Mutating a nanobody against the putative HNH nuclease YajD

The target was the putative HNH nuclease YajD from Bacillota: MTTEEIRLLIANGRIDKFYNRGAWRRKSKQILKRDNNECQIHKRRGKYARARNVHHIKELKDFPEFAYDDENLEAVCIQCHNKLHPEKLERLMKKEKKFINEERW

The starting design was a nanobody, numbered sequentially along its chain: QVQLVESGGGLVQAGGSLRLSCAASGFTSSIRFTYWYRQAPGKEREWVAAITGSGRSTRYADSVKGRFTISRDNAKNTVYLQMNSLKPEDTAVYYCNVFVVPQFEPPKDYWGQGTQVTVSA

Computed backbone of the complex, before any changes:
Amino acid sequence: MTTEEIRLLIANGRIDKFYNRGAWRRKSKQILKRDNNECQIHKRRGKYARARNVHHIKELKDFPEFAYDDENLEAVCIQCHNKLHPEKLERLMKKEKKFINEERW
Amino acid sequence: QVQLVESGGGLVQAGGSLRLSCAASGFTSSIRFTYWYRQAPGKEREWVAAITGSGRSTRYADSVKGRFTISRDNAKNTVYLQMNSLKPEDTAVYYCNVFVVPQFEPPKDYWGQGTQVTVSA
Repeated sequence: MTTEEIRLLIANGRIDKFYNRGAWRRKSKQILKRDNNECQIHKRRGKYARARNVHHIKELKDFPEFAYDDENLEAVCIQCHNKLHPEKLERLMKKEKKFINEERW
Repeated sequence: QVQLVESGGGLVQAGGSLRLSCAASGFTSSIRFTYWYRQAPGKEREWVAAITGSGRSTRYADSVKGRFTISRDNAKNTVYLQMNSLKPEDTAVYYCNVFVVPQFEPPKDYWGQGTQVTVSA
């Protein structure tokens, strides 16, 4: 997916389509392997947690030019992922799923 | 105390060149990204260029591709913006921005105070 295509998704409120693409899923698998399935946030703090997700260090909506750059991606555990996206968790608690899906669907 | 100092701005004729510097000091966390933004009077701030902390990846706005080059010197913790073939439309205050990921804090942006670039016709 090109940077211009990502910008269109952001403008239309459809970032969910980026995260559902095969290219993102392939990149995520690559990053999980690079990071040895270890949450990088816990690792920086001298702790261990199993990573299940990959997140953008600089958010996709703020800087789509680095959407697939390995230096902008790191493996994270579900706990850290939820802390990074409290607005997503709040919406899941309200059972309104059809409007938002940012990094995990 | 974290400090970003931009330098290298000035007045130049169209077609000329300038090199901007962004010197970073006092950072305890590695800089993950450095950006150049610019803002002309009465306009919104716009992104110009970006470089990763390793220097391996660079990105440019379409309006400056082929004319501007971003680079870094990790030994001096300094990022440069080489601006060639300058146009009056490049006239703006240029801002350096760094993005860091601290060990125990959320990611942070830091901004410099800006350096004026003026390109005369």

All structures and outcomes here were predicted by computation, and none was measured.

The binder's F33, Y35, W47 and A50 lay against a target loop bearing F63 and F66. In CDR2, T52, S54, S57 and R59 made polar contacts with the target's acidic E65, D69 and E71. CDR3 met target I57 and the basic R44, R45 and K58.

The first mutant was S57V/F104E. S57 had hydrogen-bonded to target D69, and F104 had rested against target R45. This sequence was predicted to bind far more loosely. No reliable pose emerged. Valine cannot donate serine's hydrogen bond, and glutamate may have replaced the ring poorly despite its complementary charge.

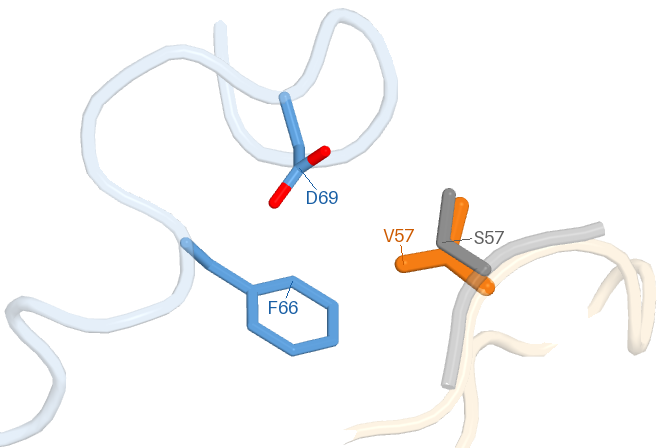
S57V beside target F66 and D69, with the old side chain gray, the new one orange and target residues blue. These views use one predicted model apiece and draw its polar contacts as dashes; a bond that most other predictions lack is treated as absent in the text.

In R56G/F99Y/D109Y, R56 had grazed target E71, F99 had covered target I57 and K58, and D109 had formed a salt bridge with that lysine. The mutations left the modelled hold much looser than the starting design's. Y99 kept the packing and Y109 hydrogen-bonded to target K58, but Q103 lost its bonds to target R44 and R45. Losing these and the salt bridge probably hurt.

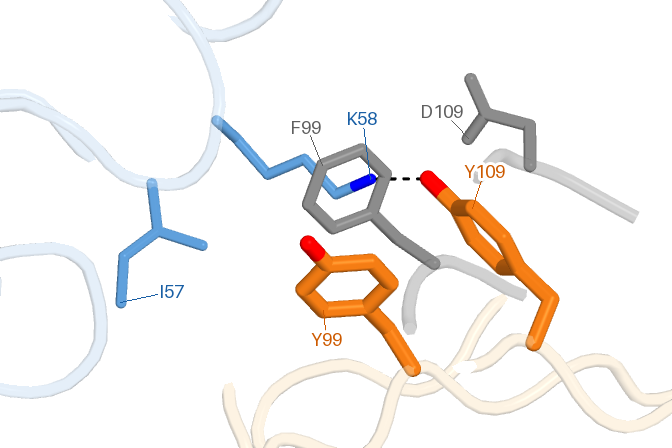
F99Y and D109Y beside target I57 and K58.

Y35N/A50L/F99G changed residues that had touched target K58 and F63, F66, and I57 and K58, respectively. Against the target, it showed a large computed loss in affinity. It could not be placed reliably, perhaps because removing two rings hollowed out the interface.

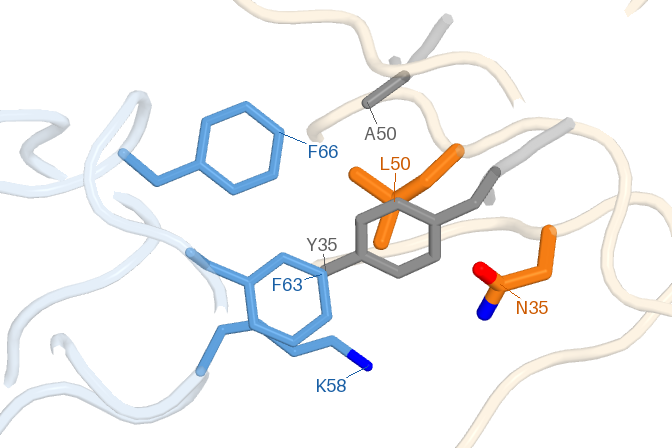
A50L and Y35N near target K58, F63 and F66.

F99I/V101A/D109A altered the ring over target I57 and K58, a valine brushing target R44 and I57, and the salt bridge to target K58. It was likely a major setback. Its pose was uncertain, and smaller, uncharged side chains plausibly left that lysine without partners.

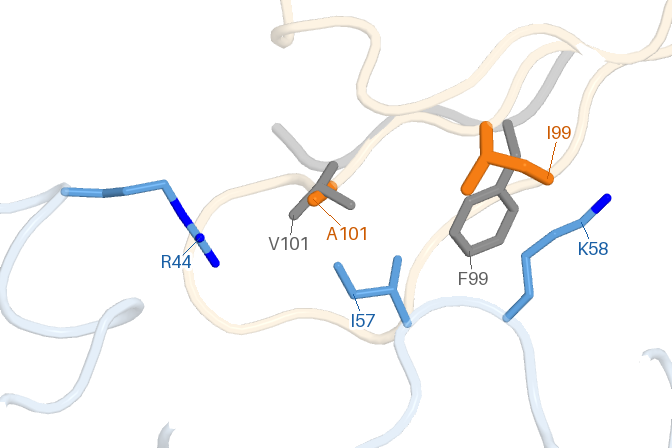
F99I and V101A near target R44, I57 and K58.

Next came Y35R/Q103R. Y35 had leaned on target K58 and F63, while Q103 had packed against and hydrogen-bonded to target R44 and R45. Compared with the starting design, this binder gained predicted affinity, and both mutations were carried forward. R35 touched target F63 and bonded to the backbone of target D62, R103 kept the glutamine's hydrogen bonds, and R56 formed a salt bridge with target E71. The new bonds may have outweighed placing arginines near positive target residues, though neither mutation was tested alone.

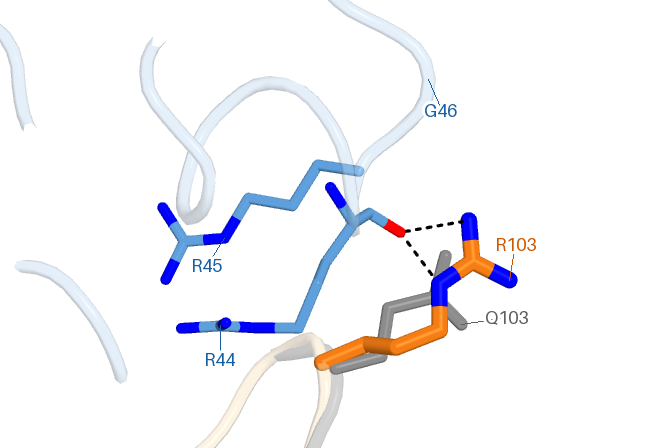
Q103R beside target R44, R45 and G46, with the old binder laid onto the new pose.

In R59N/E105M, E105 had no lasting contact, whereas R59 had lain along target E65 and F66, bonded to the former's backbone and paired with target D69. Predicted binding suffered badly. No dependable pose was found; asparagine probably lacked the reach and charge to replace arginine.

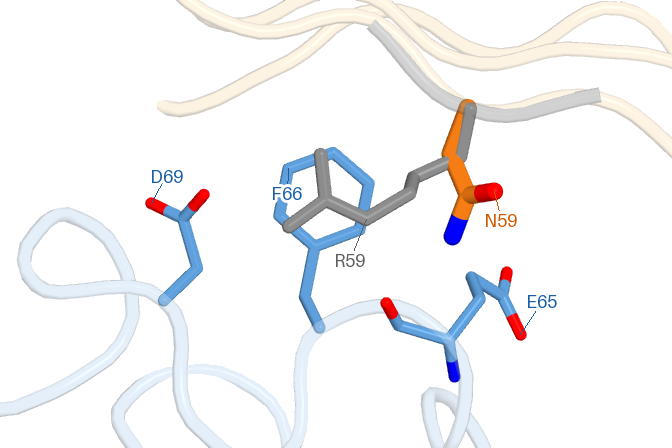
R59N laid onto the earlier pose, near target E65, F66 and D69.

R35T/F99Y/P106D replaced the arginine beside target K58, D62 and F63, the ring on target I57 and K58, and a proline with no steady partner. This sequence was predicted to bind more tightly and became the best design so far. Y99 added a hydrogen bond to the backbone of target I57, T35 only skimmed the target, and D106 stayed free. The added bond and relief of repulsion near target K58 could both have helped, although F99Y had earlier been part of a losing combination.

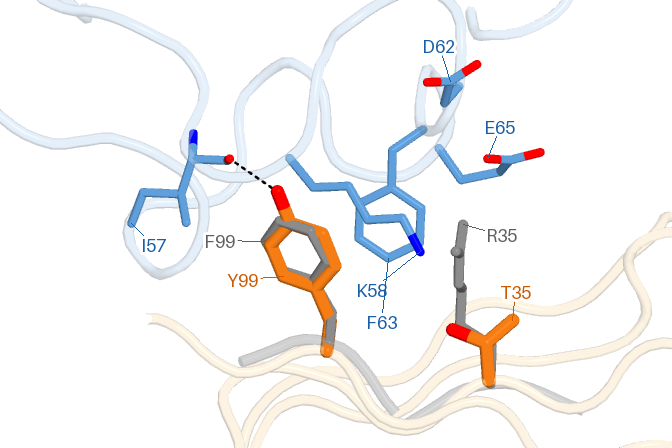
F99Y and R35T among target I57, K58, D62, F63 and E65.

In F33G/T35K/S54D, F33 had nestled among target K58, F63, E71 and N72, T35 had grazed the first two, and S54 had bonded to target E71. The mutations left the computed hold far looser. With no trustworthy pose, the suspected causes were a missing ring and like charges facing target K58 and E71.

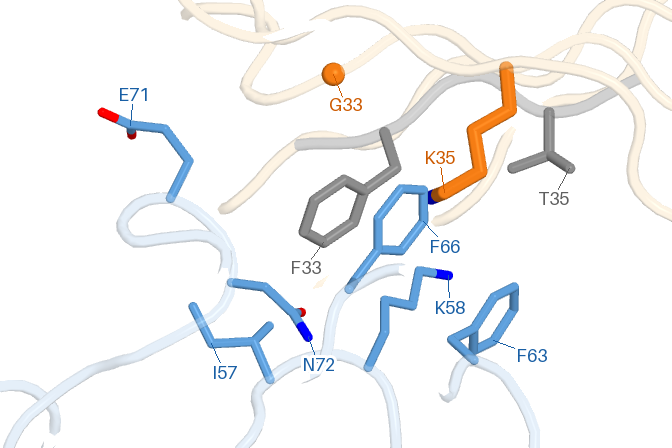
F33G and T35K among target I57, K58, F63, F66, E71 and N72.

T58E/N97T/Y99I changed two residues lightly touching target F66 and K58, plus the tyrosine bonded to target I57. The computed result was a large loss in affinity. Placement was uncertain, but isoleucine offers neither ring nor hydroxyl, and E58 added charge near an acidic surface.

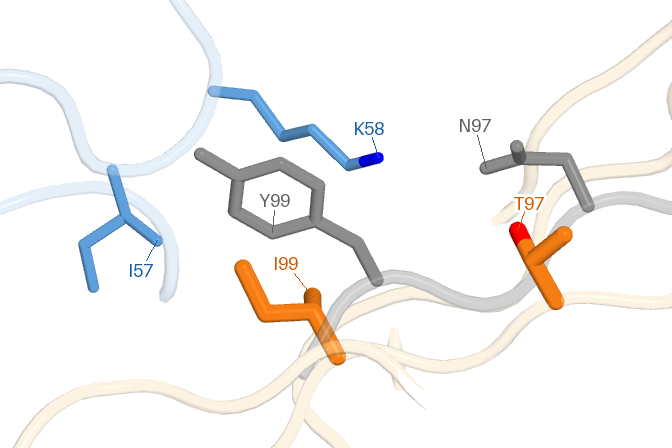
Y99I and N97T beside target I57 and K58.

F33Y/F104L altered the ring among target K58, F63, E71 and N72 and the ring on target R45. It was likely a severe setback. No clear pose formed. The hydroxyl may not have fitted, or leucine may have covered the arginine poorly.

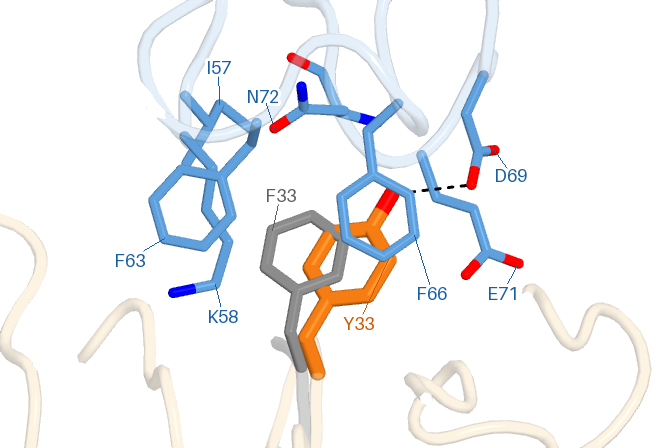
F33Y amid target residues including K58, F63, E71 and N72.

In T35I/A50G/R59Y, T35 had skimmed target K58 and F63, A50 had met target F63 and F66, and R59 had paired with target D69. Compared with the best design so far, this binder lost much predicted affinity. I35 gained packing, G50 lost contact, and Y59 reached target D69 with only a neutral hydrogen bond. Y99 also lost its backbone bond. The extra packing apparently could not repay these losses.

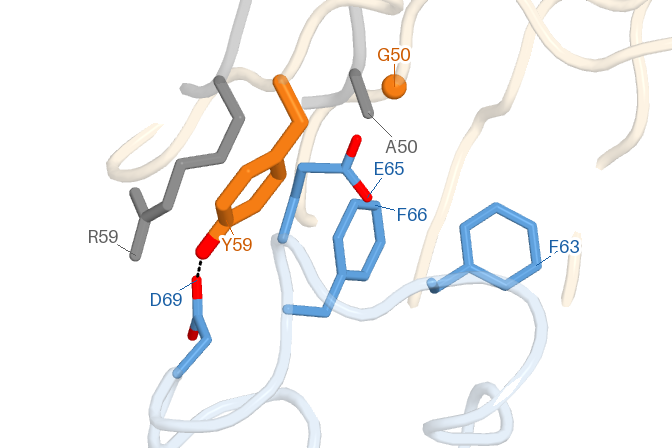
R59Y and A50G near target F63, E65, F66 and D69.

Y99M/R103L/D109R replaced the CDR3 residues bonded to target I57, R44 and R45, and K58, respectively. Modelled binding suffered greatly. The pose shifted: M99 still touched target I57, but L103 and R109 made only glancing contacts. Reversing the charge opposite target K58 probably contributed.

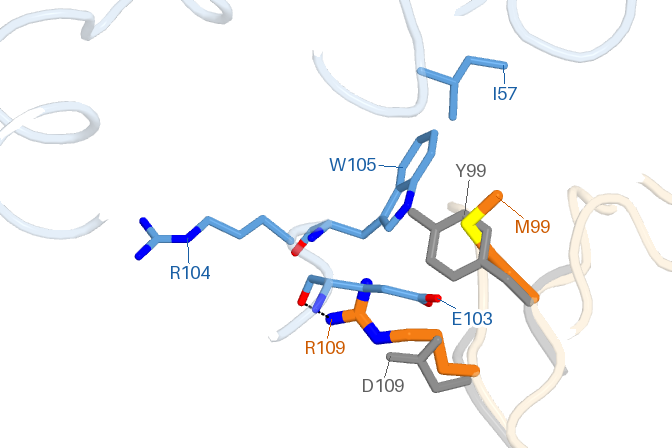
Y99M and D109R with target I57, E103, R104 and W105, the old binder laid onto the new pose.

S54T/S57T changed the serines hydrogen-bonded to target E71 and D69. This sequence was predicted to bind about as tightly and was not carried forward. Both threonines kept those bonds and added packing, suggesting that the hydroxyls mattered more than the extra methyl groups.

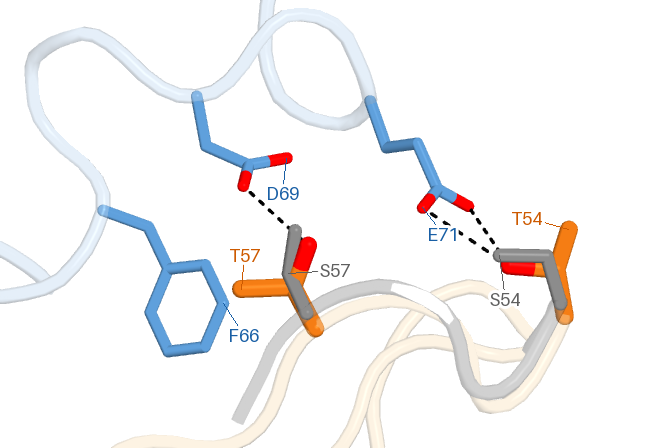
S57T and S54T beside target F66, D69 and E71.

In R32I/Y99F/V101F, R32 had sat near the like-charged target R44, Y99 had bonded to target I57, and V101 had brushed both target residues. The mutations left the expected hold much looser. I32 grazed target E71, F101 gained packing and D106 paired with target R45. However, positions 99 and 103 lost their bonds to the backbone of target I57 and R44, which may have mattered more.

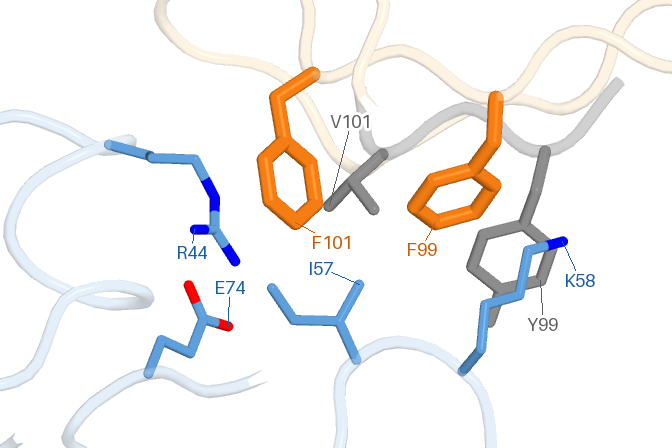
Y99F and V101F near target R44, I57, K58 and E74.

F33K/R59Y/F104Y changed the ring beside target K58 and F63, the salt bridge to target D69 and the ring on target R45. The prediction was a steep loss in affinity. No pose was convincing, possibly because a lysine now crowded the target's own.

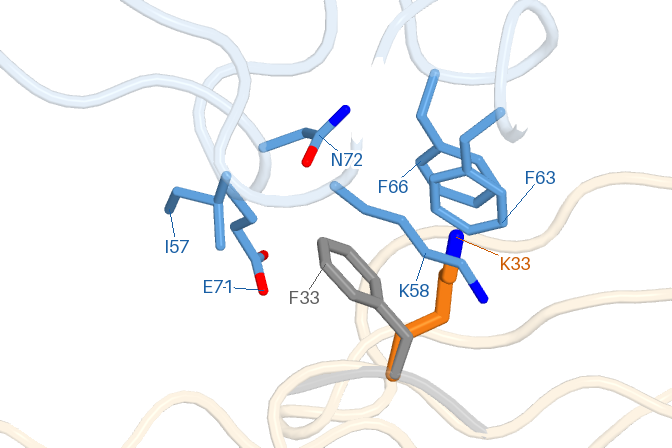
F33K laid onto the earlier pose, among target residues including K58, F63 and E71.

In R32N/R56G/Y99F, R32 had neighbored target R44, R56 had paired with target E71, and Y99 had bonded to target I57. This was likely a large setback. N32 bonded to the backbone of target E71, but the salt bridge and tyrosine bond vanished, and R103 and F104 lost contacts with target R44 and R45. Easing the repulsion seemingly could not compensate.

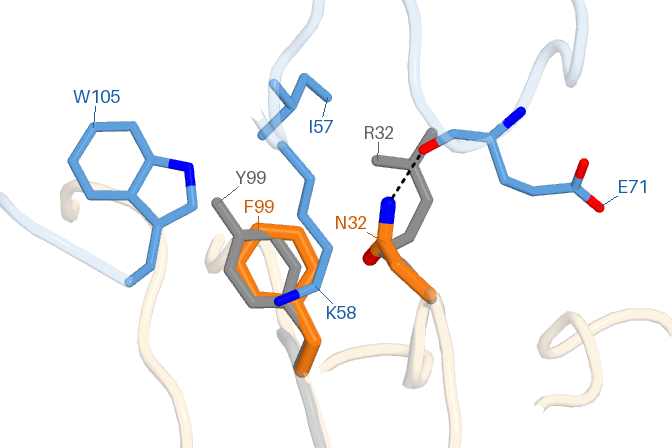
Y99F and R32N with target I57, K58, E71 and W105, the old binder laid onto the new pose.

F33I/A50L/R59N changed three residues that together had covered target F63 and F66 and reached target D69 and E71. Relative to the best design so far, computed affinity fell sharply. The pose was unresolved; leucine may have been too bulky, on top of the lost ring and charge.

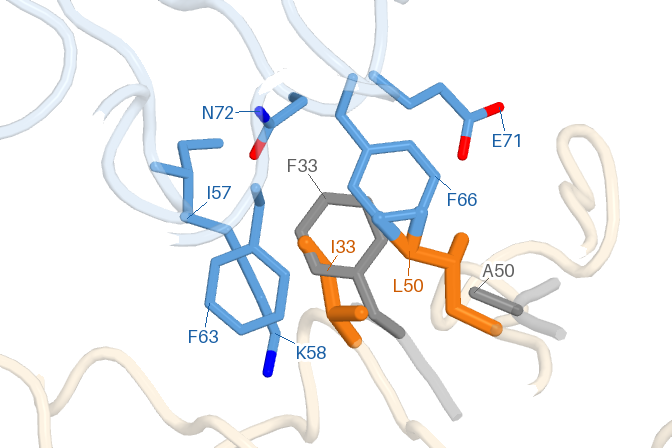
F33I and A50L among target residues including K58, F63, F66 and E71.

T52V/S57L/R59G replaced side chains hydrogen-bonded to target E71, D69 and E65, respectively. Predicted binding suffered heavily. The binder shifted, with V52 and L57 against target F66 and G59 scarcely in contact. Nonpolar packing appeared a poor substitute for polar bonds along this acidic stretch.

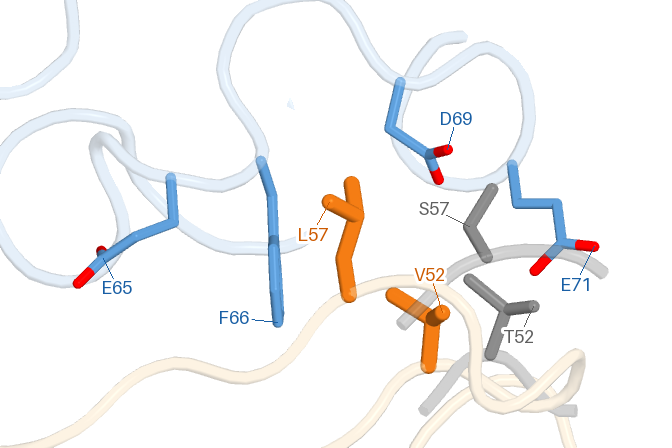
T52V and S57L near target E65, F66, D69 and E71.

The best design overall carried Y35T/F99Y/Q103R/P106D and was predicted to bind far better than the start, with moderate confidence in its interface: QVQLVESGGGLVQAGGSLRLSCAASGFTSSIRFTTWYRQAPGKEREWVAAITGSGRSTRYADSVKGRFTISRDNAKNTVYLQMNSLKPEDTAVYYCNVYVVPRFEDPKDYWGQGTQVTVSA

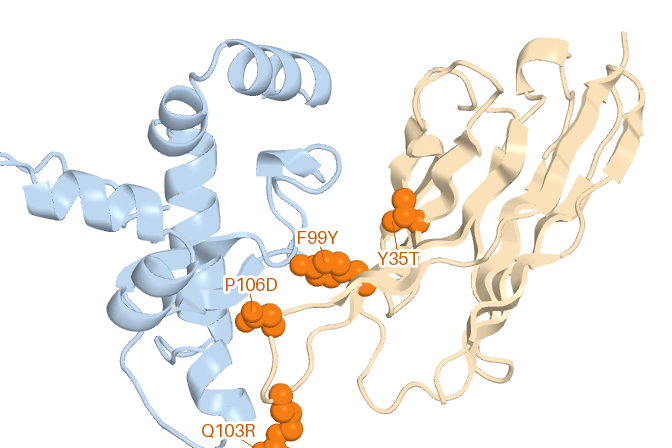
The final complex, target pale blue and binder pale orange, with side chains that differ from the start as orange spheres.

The predictions favored hydrogen-bond donors and positive charge facing target E65, D69 and E71: arginines at binder positions 56 and 59, and small hydroxyl residues at 52, 54 and 57. Over target F63 and F66, they favored the binder's F33 and compact A50, with neutral T35 alongside. In CDR3, they favored Y99 and R103 bonding to the target backbone, F104 against target R45, and D109 paired with target K58. Because mutations always came in groups, each preference remained an inference. The predictions argued against removing the rings at 33, 99 and 104, breaking the salt bridges, or trading polar bonds for hydrophobic bulk.